Engineer: The surface this minibinder covers is a helix, with nearby loops and strands, on an acylphosphatase from a Chlamydiota bacterium.

Target: MGGRLYLNKFSEEIQGSLILIGSSMLELHATVHGRVHAIGFRATTCSFAQQMSLKGLVRNKMDGSVEIIAQGKKELLEKLIDKLKSAFDQIEDIEIKYAEPKTSYEGFSISL

Starting binder: MDKRVLELAKKFYIELFGDVPLTEEFYRFMYNTLKEIMEELGGNLDEEEIKRKFLKEFVKYRLRRR

In silico complex, binder last:
């Protein structure tokens, strides 16, 4: 019907109100422990996050863990973690913290 | 042998999978998958779109255990 046109108008209004408060958007900080290097963990995380339109990054840490920073609705952030747990038996523990988003990310990427 | 596919496979390996051991089987998967994606896109070779499609195929490959 006219849903495409309505959604375009709605998108334009949101762009003009980028400073809206009361957003449900959060920033996930996760540290994933286990045998998670060299098994395609970062690539898989990036693919899942991109499919969910989440923004942020994933990177290996020197201590052998993997750090994930992801921004989006809490439900999607929780789903990301659940999908990773399902995909990787090698995960031993995940430290999870939520914060208000502070950094603007263009998309989701693998960082060094 | 498609040199463009080989160049992109090497680039993506370094960028996306630099910590994953490069076996002949994994490299062949990368090459064949990238070739199929590039043929599907028909010469309109937006690297970011290729990368996103490739990552989705990698996840399927990883989960299938074949």
């Amino acid at each position: 019907m006219g849903g495409r046109l309505y959604l375009n108008k709605f998108s334009e209004e949101i762009q003009g109100s980028l400073i809206l408060i009361g957003s449900s958007m959060l920033e996930l900080h996760a540290t994933v422990h286990g045998r998670v290097h060299a098994i395609g963990f970062r690539a898989t995380t990036c693919s899942f996050a991109q499919q969910m339109s989440l923004k942020g990054l994933v990177r290996n840490k020197m201590d052998g863990s993997v750090e994930i920073i992801a921004q989006g609705k809490k439900e999607l952030l929780e789903k990301l973690i659940d999908k990773l747990k399902s995909a990787f038996d090698q995960i031993e523990d995940i430290e999870i913290k939520y914060a208000e988003p502070k950094t603007s990310y263009e998309g989701f990427s693998i960082s060094l | 042998m498609d040199k463009r596919v080989l160049e992109l496979a090497k680039k993506f390996y370094i960028e996306l999978f630099g910590d994953v051991p490069l076996t002949e089987e994994f490299y062949r998967f990368m090459y064949n998958t990238l070739k199929e994606i590039m043929e599907e896109l028909g010469g309109n070779l937006d690297e970011e779109e290729i990368k996103r499609k490739f990552l989705k195929e990698f996840v399927k490959y990883r989960l299938r255990r074949r």

Analyst: The binder's third helix lies along the target's Ala43 to Gln51, while its Asp19 loop meets the target's Ala38, Arg42 and Asn60. Every structure and binding outcome here is computed, not measured.

Engineer: Assess whether tyrosine in place of the binder's Leu16, serine in place of Gly18 and lysine in place of Arg64 damage binding.

Analyst: They do; predicted binding suffers. Leu16 rests against the target's Ile110 and Gly18 grazes its Arg42, but the variant has no reliable placement, so the cause is unclear.

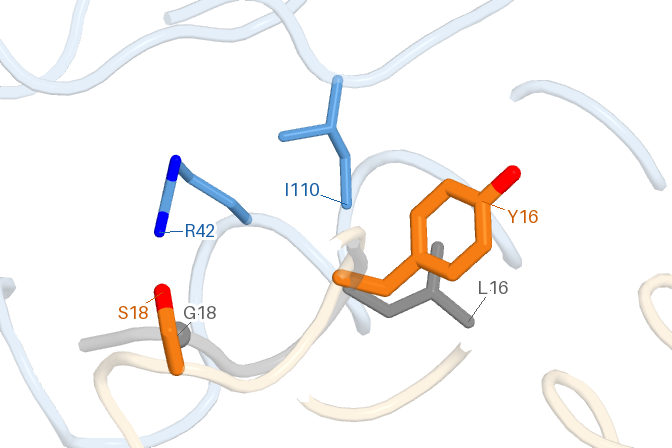
Tyr16 and Ser18 overlaid on the earlier pose near target Arg42 and Ile110, with old side chains gray, new ones orange and target residues blue. Here and below, any dashes link polar atoms that lie close in one sampled model; the description keeps to bonds found in a majority of the models.

Engineer: What is the expected effect of methionine in place of Ala9, aspartate in place of Gly18 and glutamine in place of Leu41?

Analyst: They are expected to enhance binding greatly, and this becomes the baseline. Asp18 forms a salt bridge with the target's positively charged Arg42, and the binder's Arg66 now reaches the target's Ser86 and Ala87. Met9 and Gln41 make no lasting contact, so Asp18 is the likeliest contributor, though it isn't isolated.

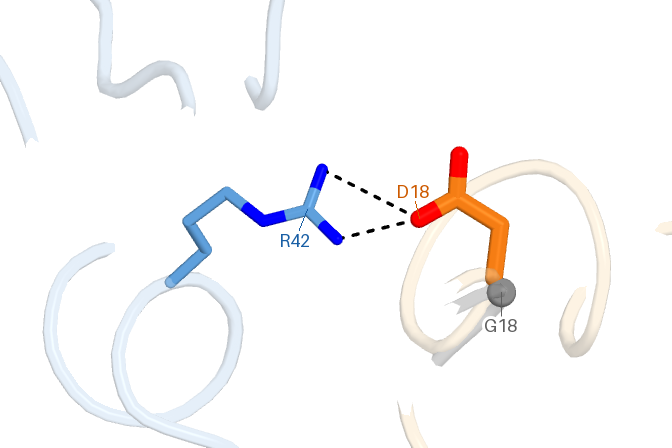
Aspartate in place of Gly18, with target Arg42.

Engineer: Does the variant with alanine in place of Val59 and histidine in place of Arg62 enhance binding?

Analyst: No, it sharply reduces predicted binding. Val59 packs against the target's Thr44 and Phe48, a fit the smaller alanine largely loses. His62 keeps contact with the target's Phe88 but moves its hydrogen bond from the backbone of Ile39 to that of Ala87.

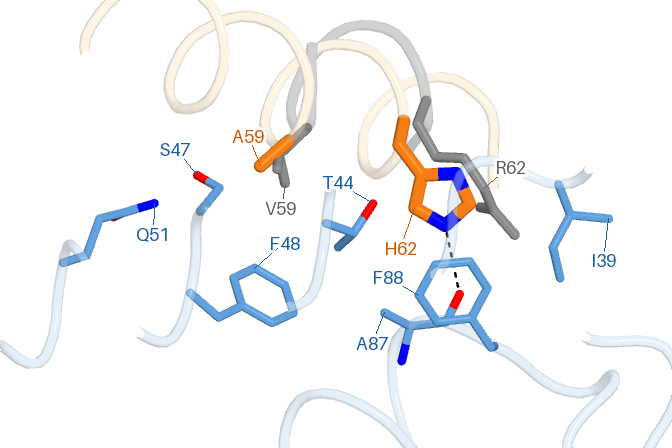
Ala59 and His62 among target Ile39, Thr44, Phe48, Ala87 and Phe88.

Engineer: Is binding impaired by tyrosine in place of Leu63 and isoleucine in place of Arg66?

Analyst: Yes, heavily, in the prediction. Tyr63 only skims the target's Ala87, where leucine packs. Isoleucine, uncharged and nonpolar, loses Arg66's salt bridge to the target's Asp89 and its hydrogen bonds to the Ser86 and Ala87 backbone.

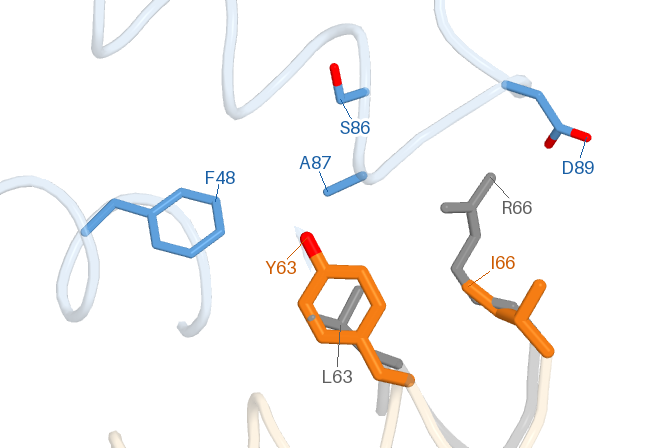
Tyr63 and Ile66 with target Phe48, Ser86, Ala87 and Asp89.

Engineer: Assess whether alanine in place of Leu16, proline in place of Asp19 and serine in place of Arg66 damage binding.

Analyst: They do; modelled binding suffers. Ala16 hardly reaches the target's Ile110, and Ser66 loses steady contact. Proline keeps packing on the target's Ala38 but gives up Asp19's polar bonds to Ala38, Arg42 and Asn60. The binder's Asp18 also loses its salt bridge, and the new contacts along that loop apparently don't compensate.

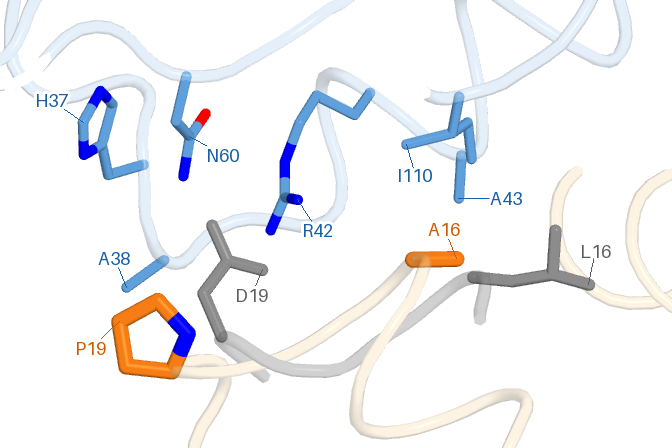
Ala16 and Pro19 with target Ala38, Arg42, Asn60 and Ile110.

Engineer: What should I expect from tyrosine in place of Leu16, glutamine in place of Asp18 and lysine in place of Arg52?

Analyst: Binding is expected to diminish greatly. No dependable pose emerges, though neutral glutamine cannot supply Asp18's salt bridge to the target's Arg42.

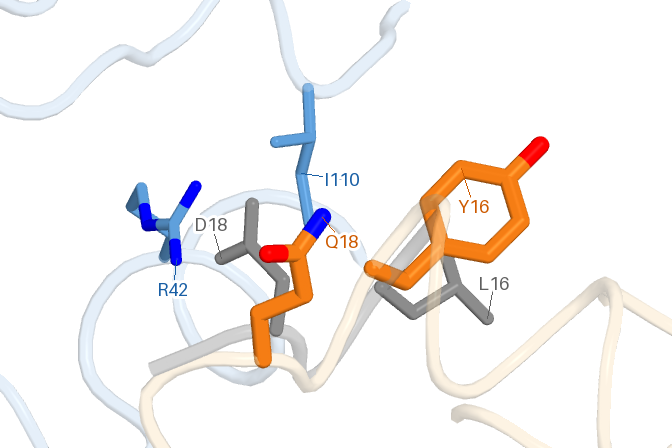
Tyr16 and Gln18 overlaid on the earlier pose near target Arg42 and Ile110.

Engineer: Do leucine in place of Val20, phenylalanine in place of Pro21 and serine in place of Val59 enhance binding?

Analyst: No, predicted binding falls steeply, and the placement is uncertain. Small, polar serine may suit the target's Phe48 poorly, but the loop mutations beside its Ala38 could also matter.

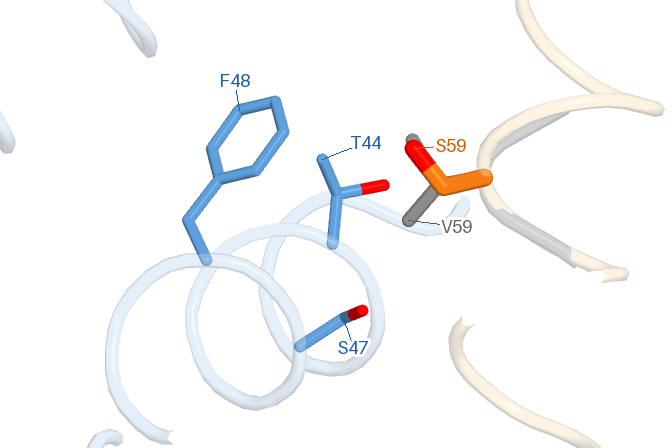
Ser59 overlaid on the earlier pose near target Thr44, Ser47 and Phe48.

Engineer: Is binding impaired by isoleucine in place of Leu55 and tryptophan in place of Arg66?

Analyst: Yes, severely in the model, which finds no convincing pose. Isoleucine branches closer to the backbone and may not match leucine's fit on the target's Ala43, Cys46 and Ser47. Tryptophan offers no charge for the target's Asp89.

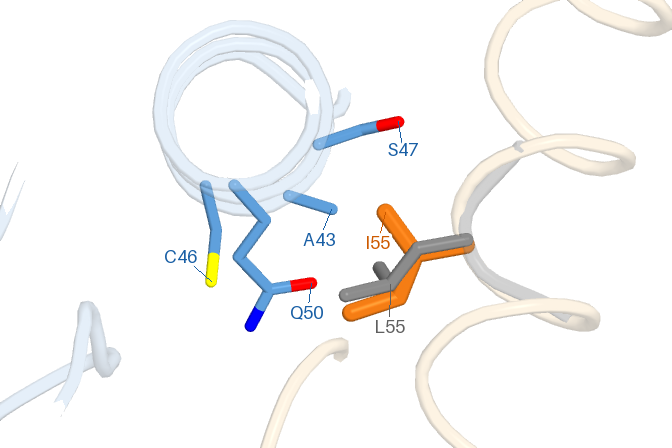
Ile55 overlaid on the earlier pose near target Ala43, Cys46 and Ser47.

Engineer: Assess whether tryptophan in place of Asp18, histidine in place of Val20 and threonine in place of Leu55 damage binding.

Analyst: They do; predicted binding suffers greatly, with no settled placement. Losing both an acidic partner for the target's Arg42 and a large nonpolar side chain on its helix is a plausible cause.

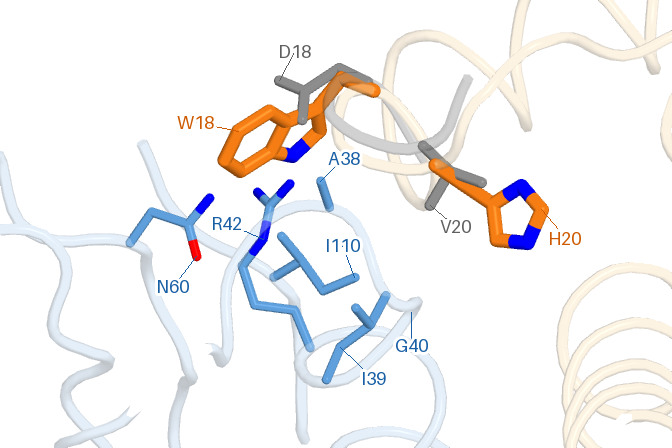
Trp18 and His20 overlaid on the earlier pose near target Ala38, Gly40 and Arg42.

Engineer: What is the expected effect of glutamine in place of Glu15 and histidine in place of Arg62?

Analyst: They are expected to enhance binding, and this becomes the baseline. Gln15 just brushes the target's Ile110, as glutamate does. His62 again packs on the target's Phe88 and hydrogen-bonds to the Ala87 backbone instead of Ile39's. These contacts don't say which mutation helps, but they suggest Ala59 drives the earlier loss with His62.

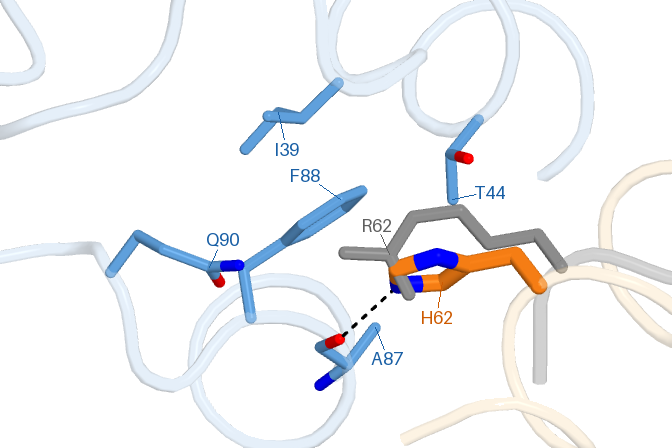
Histidine in place of Arg62, with target Ile39, Ala87 and Phe88.

Engineer: Does the variant with glutamate in place of Gln15 and phenylalanine in place of Leu55 enhance binding?

Analyst: No, it greatly reduces predicted binding and leaves the pose unresolved. Earlier baselines dock with Glu15, so suspicion falls on the aromatic ring, perhaps too bulky against the target's helix.

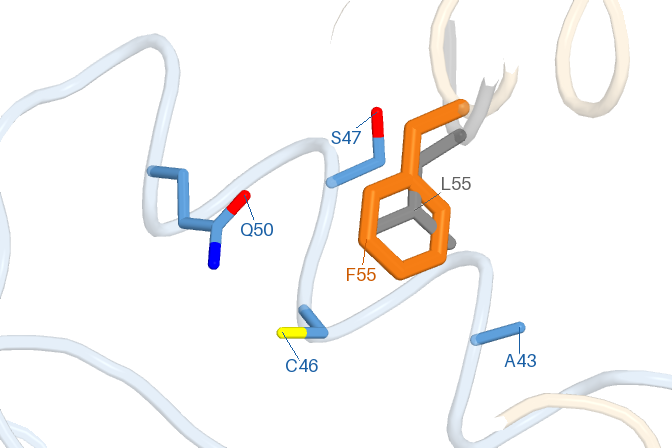
Phenylalanine in place of Leu55, with target Ala43, Cys46 and Ser47.

Engineer: Is binding impaired by tyrosine in place of Leu16, tryptophan in place of Phe17 and glutamate in place of Lys60?

Analyst: Yes, the prediction is far worse, without a trustworthy pose. Lys60 has no stable target contact to lose, while the larger rings might disturb packing on the target's Ile110 and Ala43.

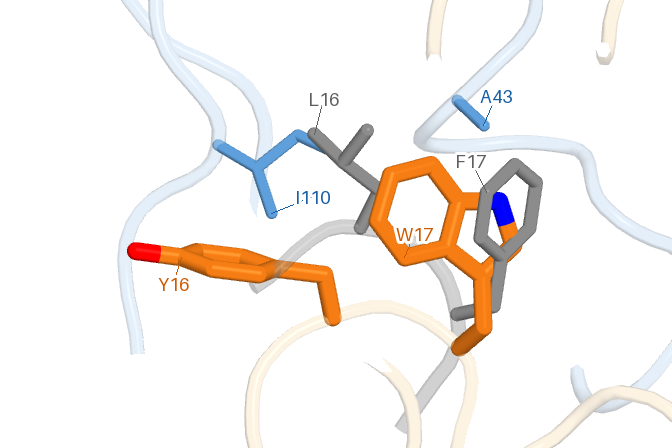
Tyr16 and Trp17 with target Ala43 and Ile110.

Engineer: Assess whether proline in place of Lys3 and tyrosine in place of Leu16 damage binding.

Analyst: They do; computed binding drops sharply and no clear pose remains. Lys3 lies outside the interface, which points toward Tyr16, although proline could unsettle the start of the binder's first helix.

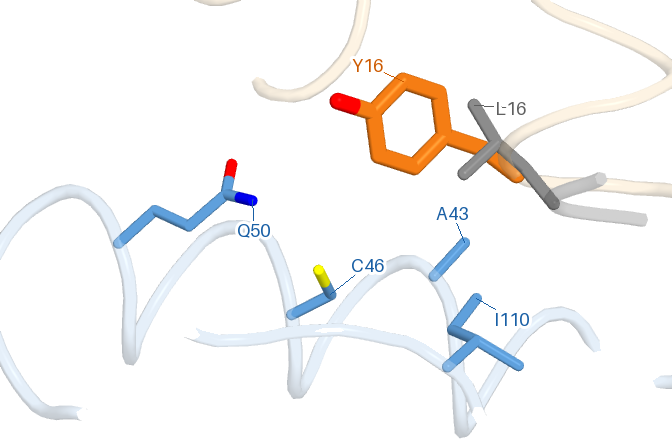
Tyrosine in place of Leu16, with target Ala43, Cys46 and Ile110.

Engineer: What should I expect from glutamate in place of Ile14, tyrosine in place of Leu16 and glutamine in place of Arg52?

Analyst: Binding is expected to diminish greatly. Yet Tyr16 packs on the target's Cys46 as well as Ile110, position 14 stays off the interface, and position 52 still grazes the target's Gln50. The contacts don't explain this loss.

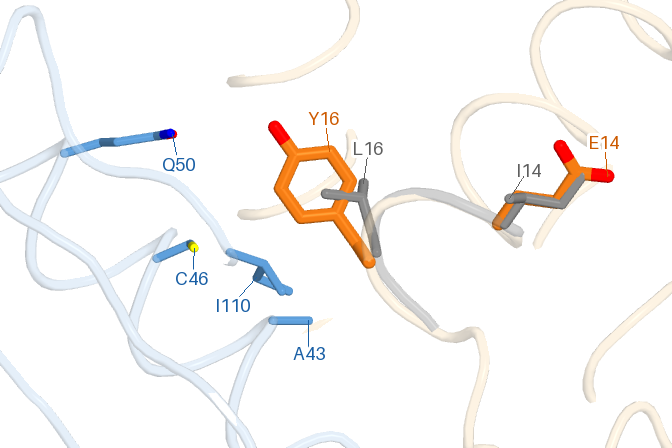
Glu14 and Tyr16 with target Cys46, Gln50 and Ile110.

Engineer: Do glutamate in place of Arg52, glutamine in place of Leu55 and isoleucine in place of Val59 enhance binding?

Analyst: No, modelled binding is much weaker. Gln55 hydrogen-bonds to the target's Gln50 but stops packing on Ala43 and Cys46, probably a poor trade. Ile59 keeps valine's contacts, and Glu52 drifts from the target. The binder's Asp19 also shifts from the target's Ala38 and Asn60 toward Ile39 and Gly40.

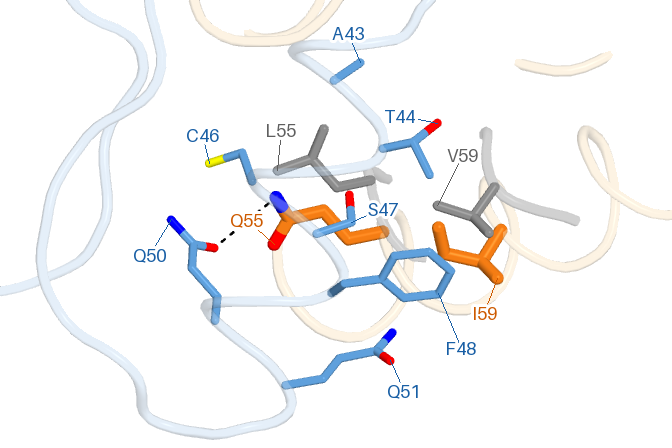
Gln55 and Ile59 with target Ala43, Thr44, Cys46, Ser47, Phe48 and Gln50.

Engineer: Is binding impaired by tyrosine in place of Leu16, histidine in place of Phe17 and glutamate in place of Asp19?

Analyst: Yes, strongly, by prediction, and the placement is unreliable. Glutamate keeps the charge but may be too long for Asp19's bonds to the target's Ala38, Arg42 and Asn60. Either neighbouring mutation could share the blame.

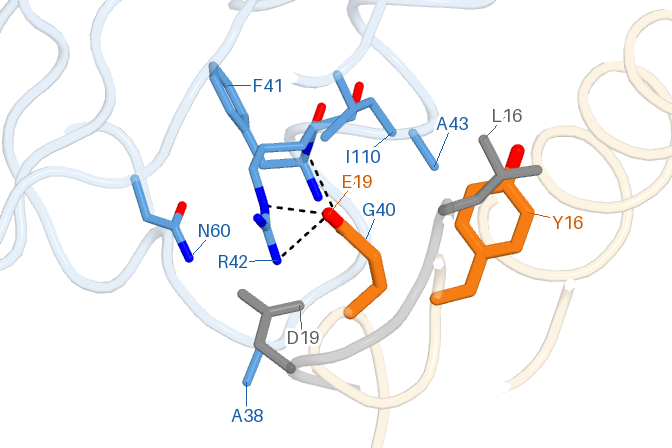
Tyr16 and Glu19 with target Ala38, Arg42, Asn60 and Ile110.

Engineer: Assess whether tyrosine in place of Leu16 and proline in place of Lys56 damage binding.

Analyst: They do; predicted binding suffers badly, with no credible pose. Lys56 leans on the target's Gln51, and proline there could kink the binder's third helix, so tyrosine's share is unknown.

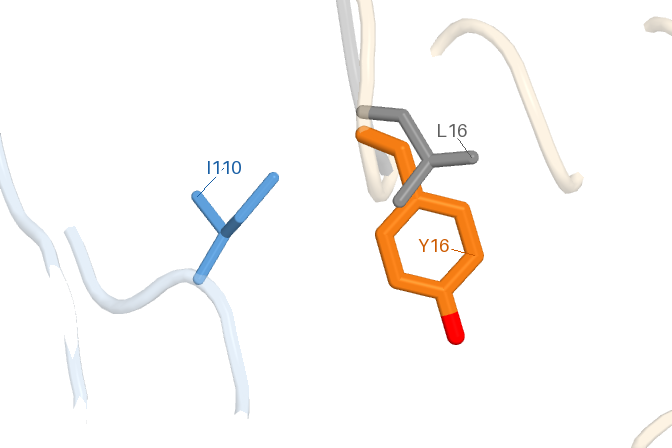
Tyrosine in place of Leu16, with target Ile110.

Engineer: What is the expected effect of glutamate in place of Asp19, histidine in place of Lys56 and phenylalanine in place of Leu63?

Analyst: They are expected to diminish binding greatly. All alter baseline contacts, including those with the target's Arg42, Gln51 and Ala87, and without a firm pose I can't separate their effects.

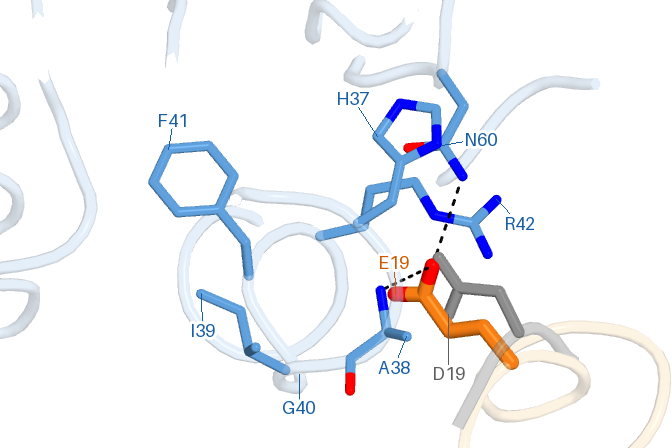
Glutamate in place of Asp19, with target Ala38, Arg42 and Asn60.

Engineer: Which design is best overall?

Analyst: The baseline carrying Met9, Gln15, Asp18, Gln41 and His62. It has a confidently modelled interface and is predicted to bind far better than the start.

Final binder: MDKRVLELMKKFYIQLFDDVPLTEEFYRFMYNTLKEIMEEQGGNLDEEEIKRKFLKEFVKYHLRRR

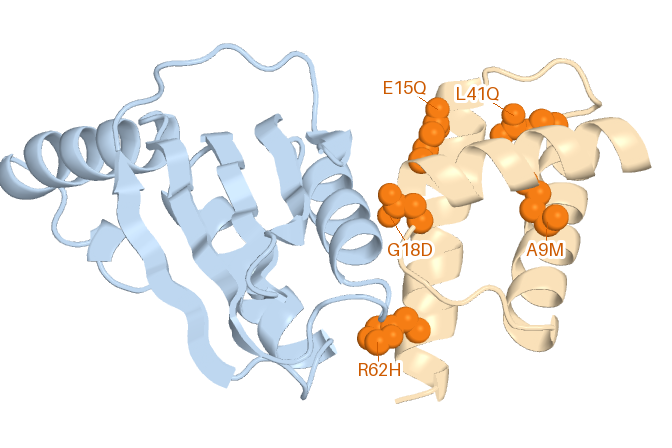
The final complex, with the target pale blue, the binder pale orange and side chains differing from the start as orange spheres.

Engineer: What does this target want from a binder?

Analyst: The predictions favor aspartates at binder positions 18 and 19 beside the target's Arg42, and arginine at 66 for its Asp89 and the nearby backbone. Along the target's helix, they favor nonpolar packing from the binder's Phe17, Leu55, Phe58 and Val59. The binder's Leu16 covers the target's Ile110, while His62 and Leu63 meet its Ala87 and Phe88.

They disfavor removing those charges, lengthening Asp19, replacing Leu55, shrinking Val59, or putting tyrosine at 16 or an aromatic ring at 63. Every variant combines mutations, so each single-position preference remains an inference.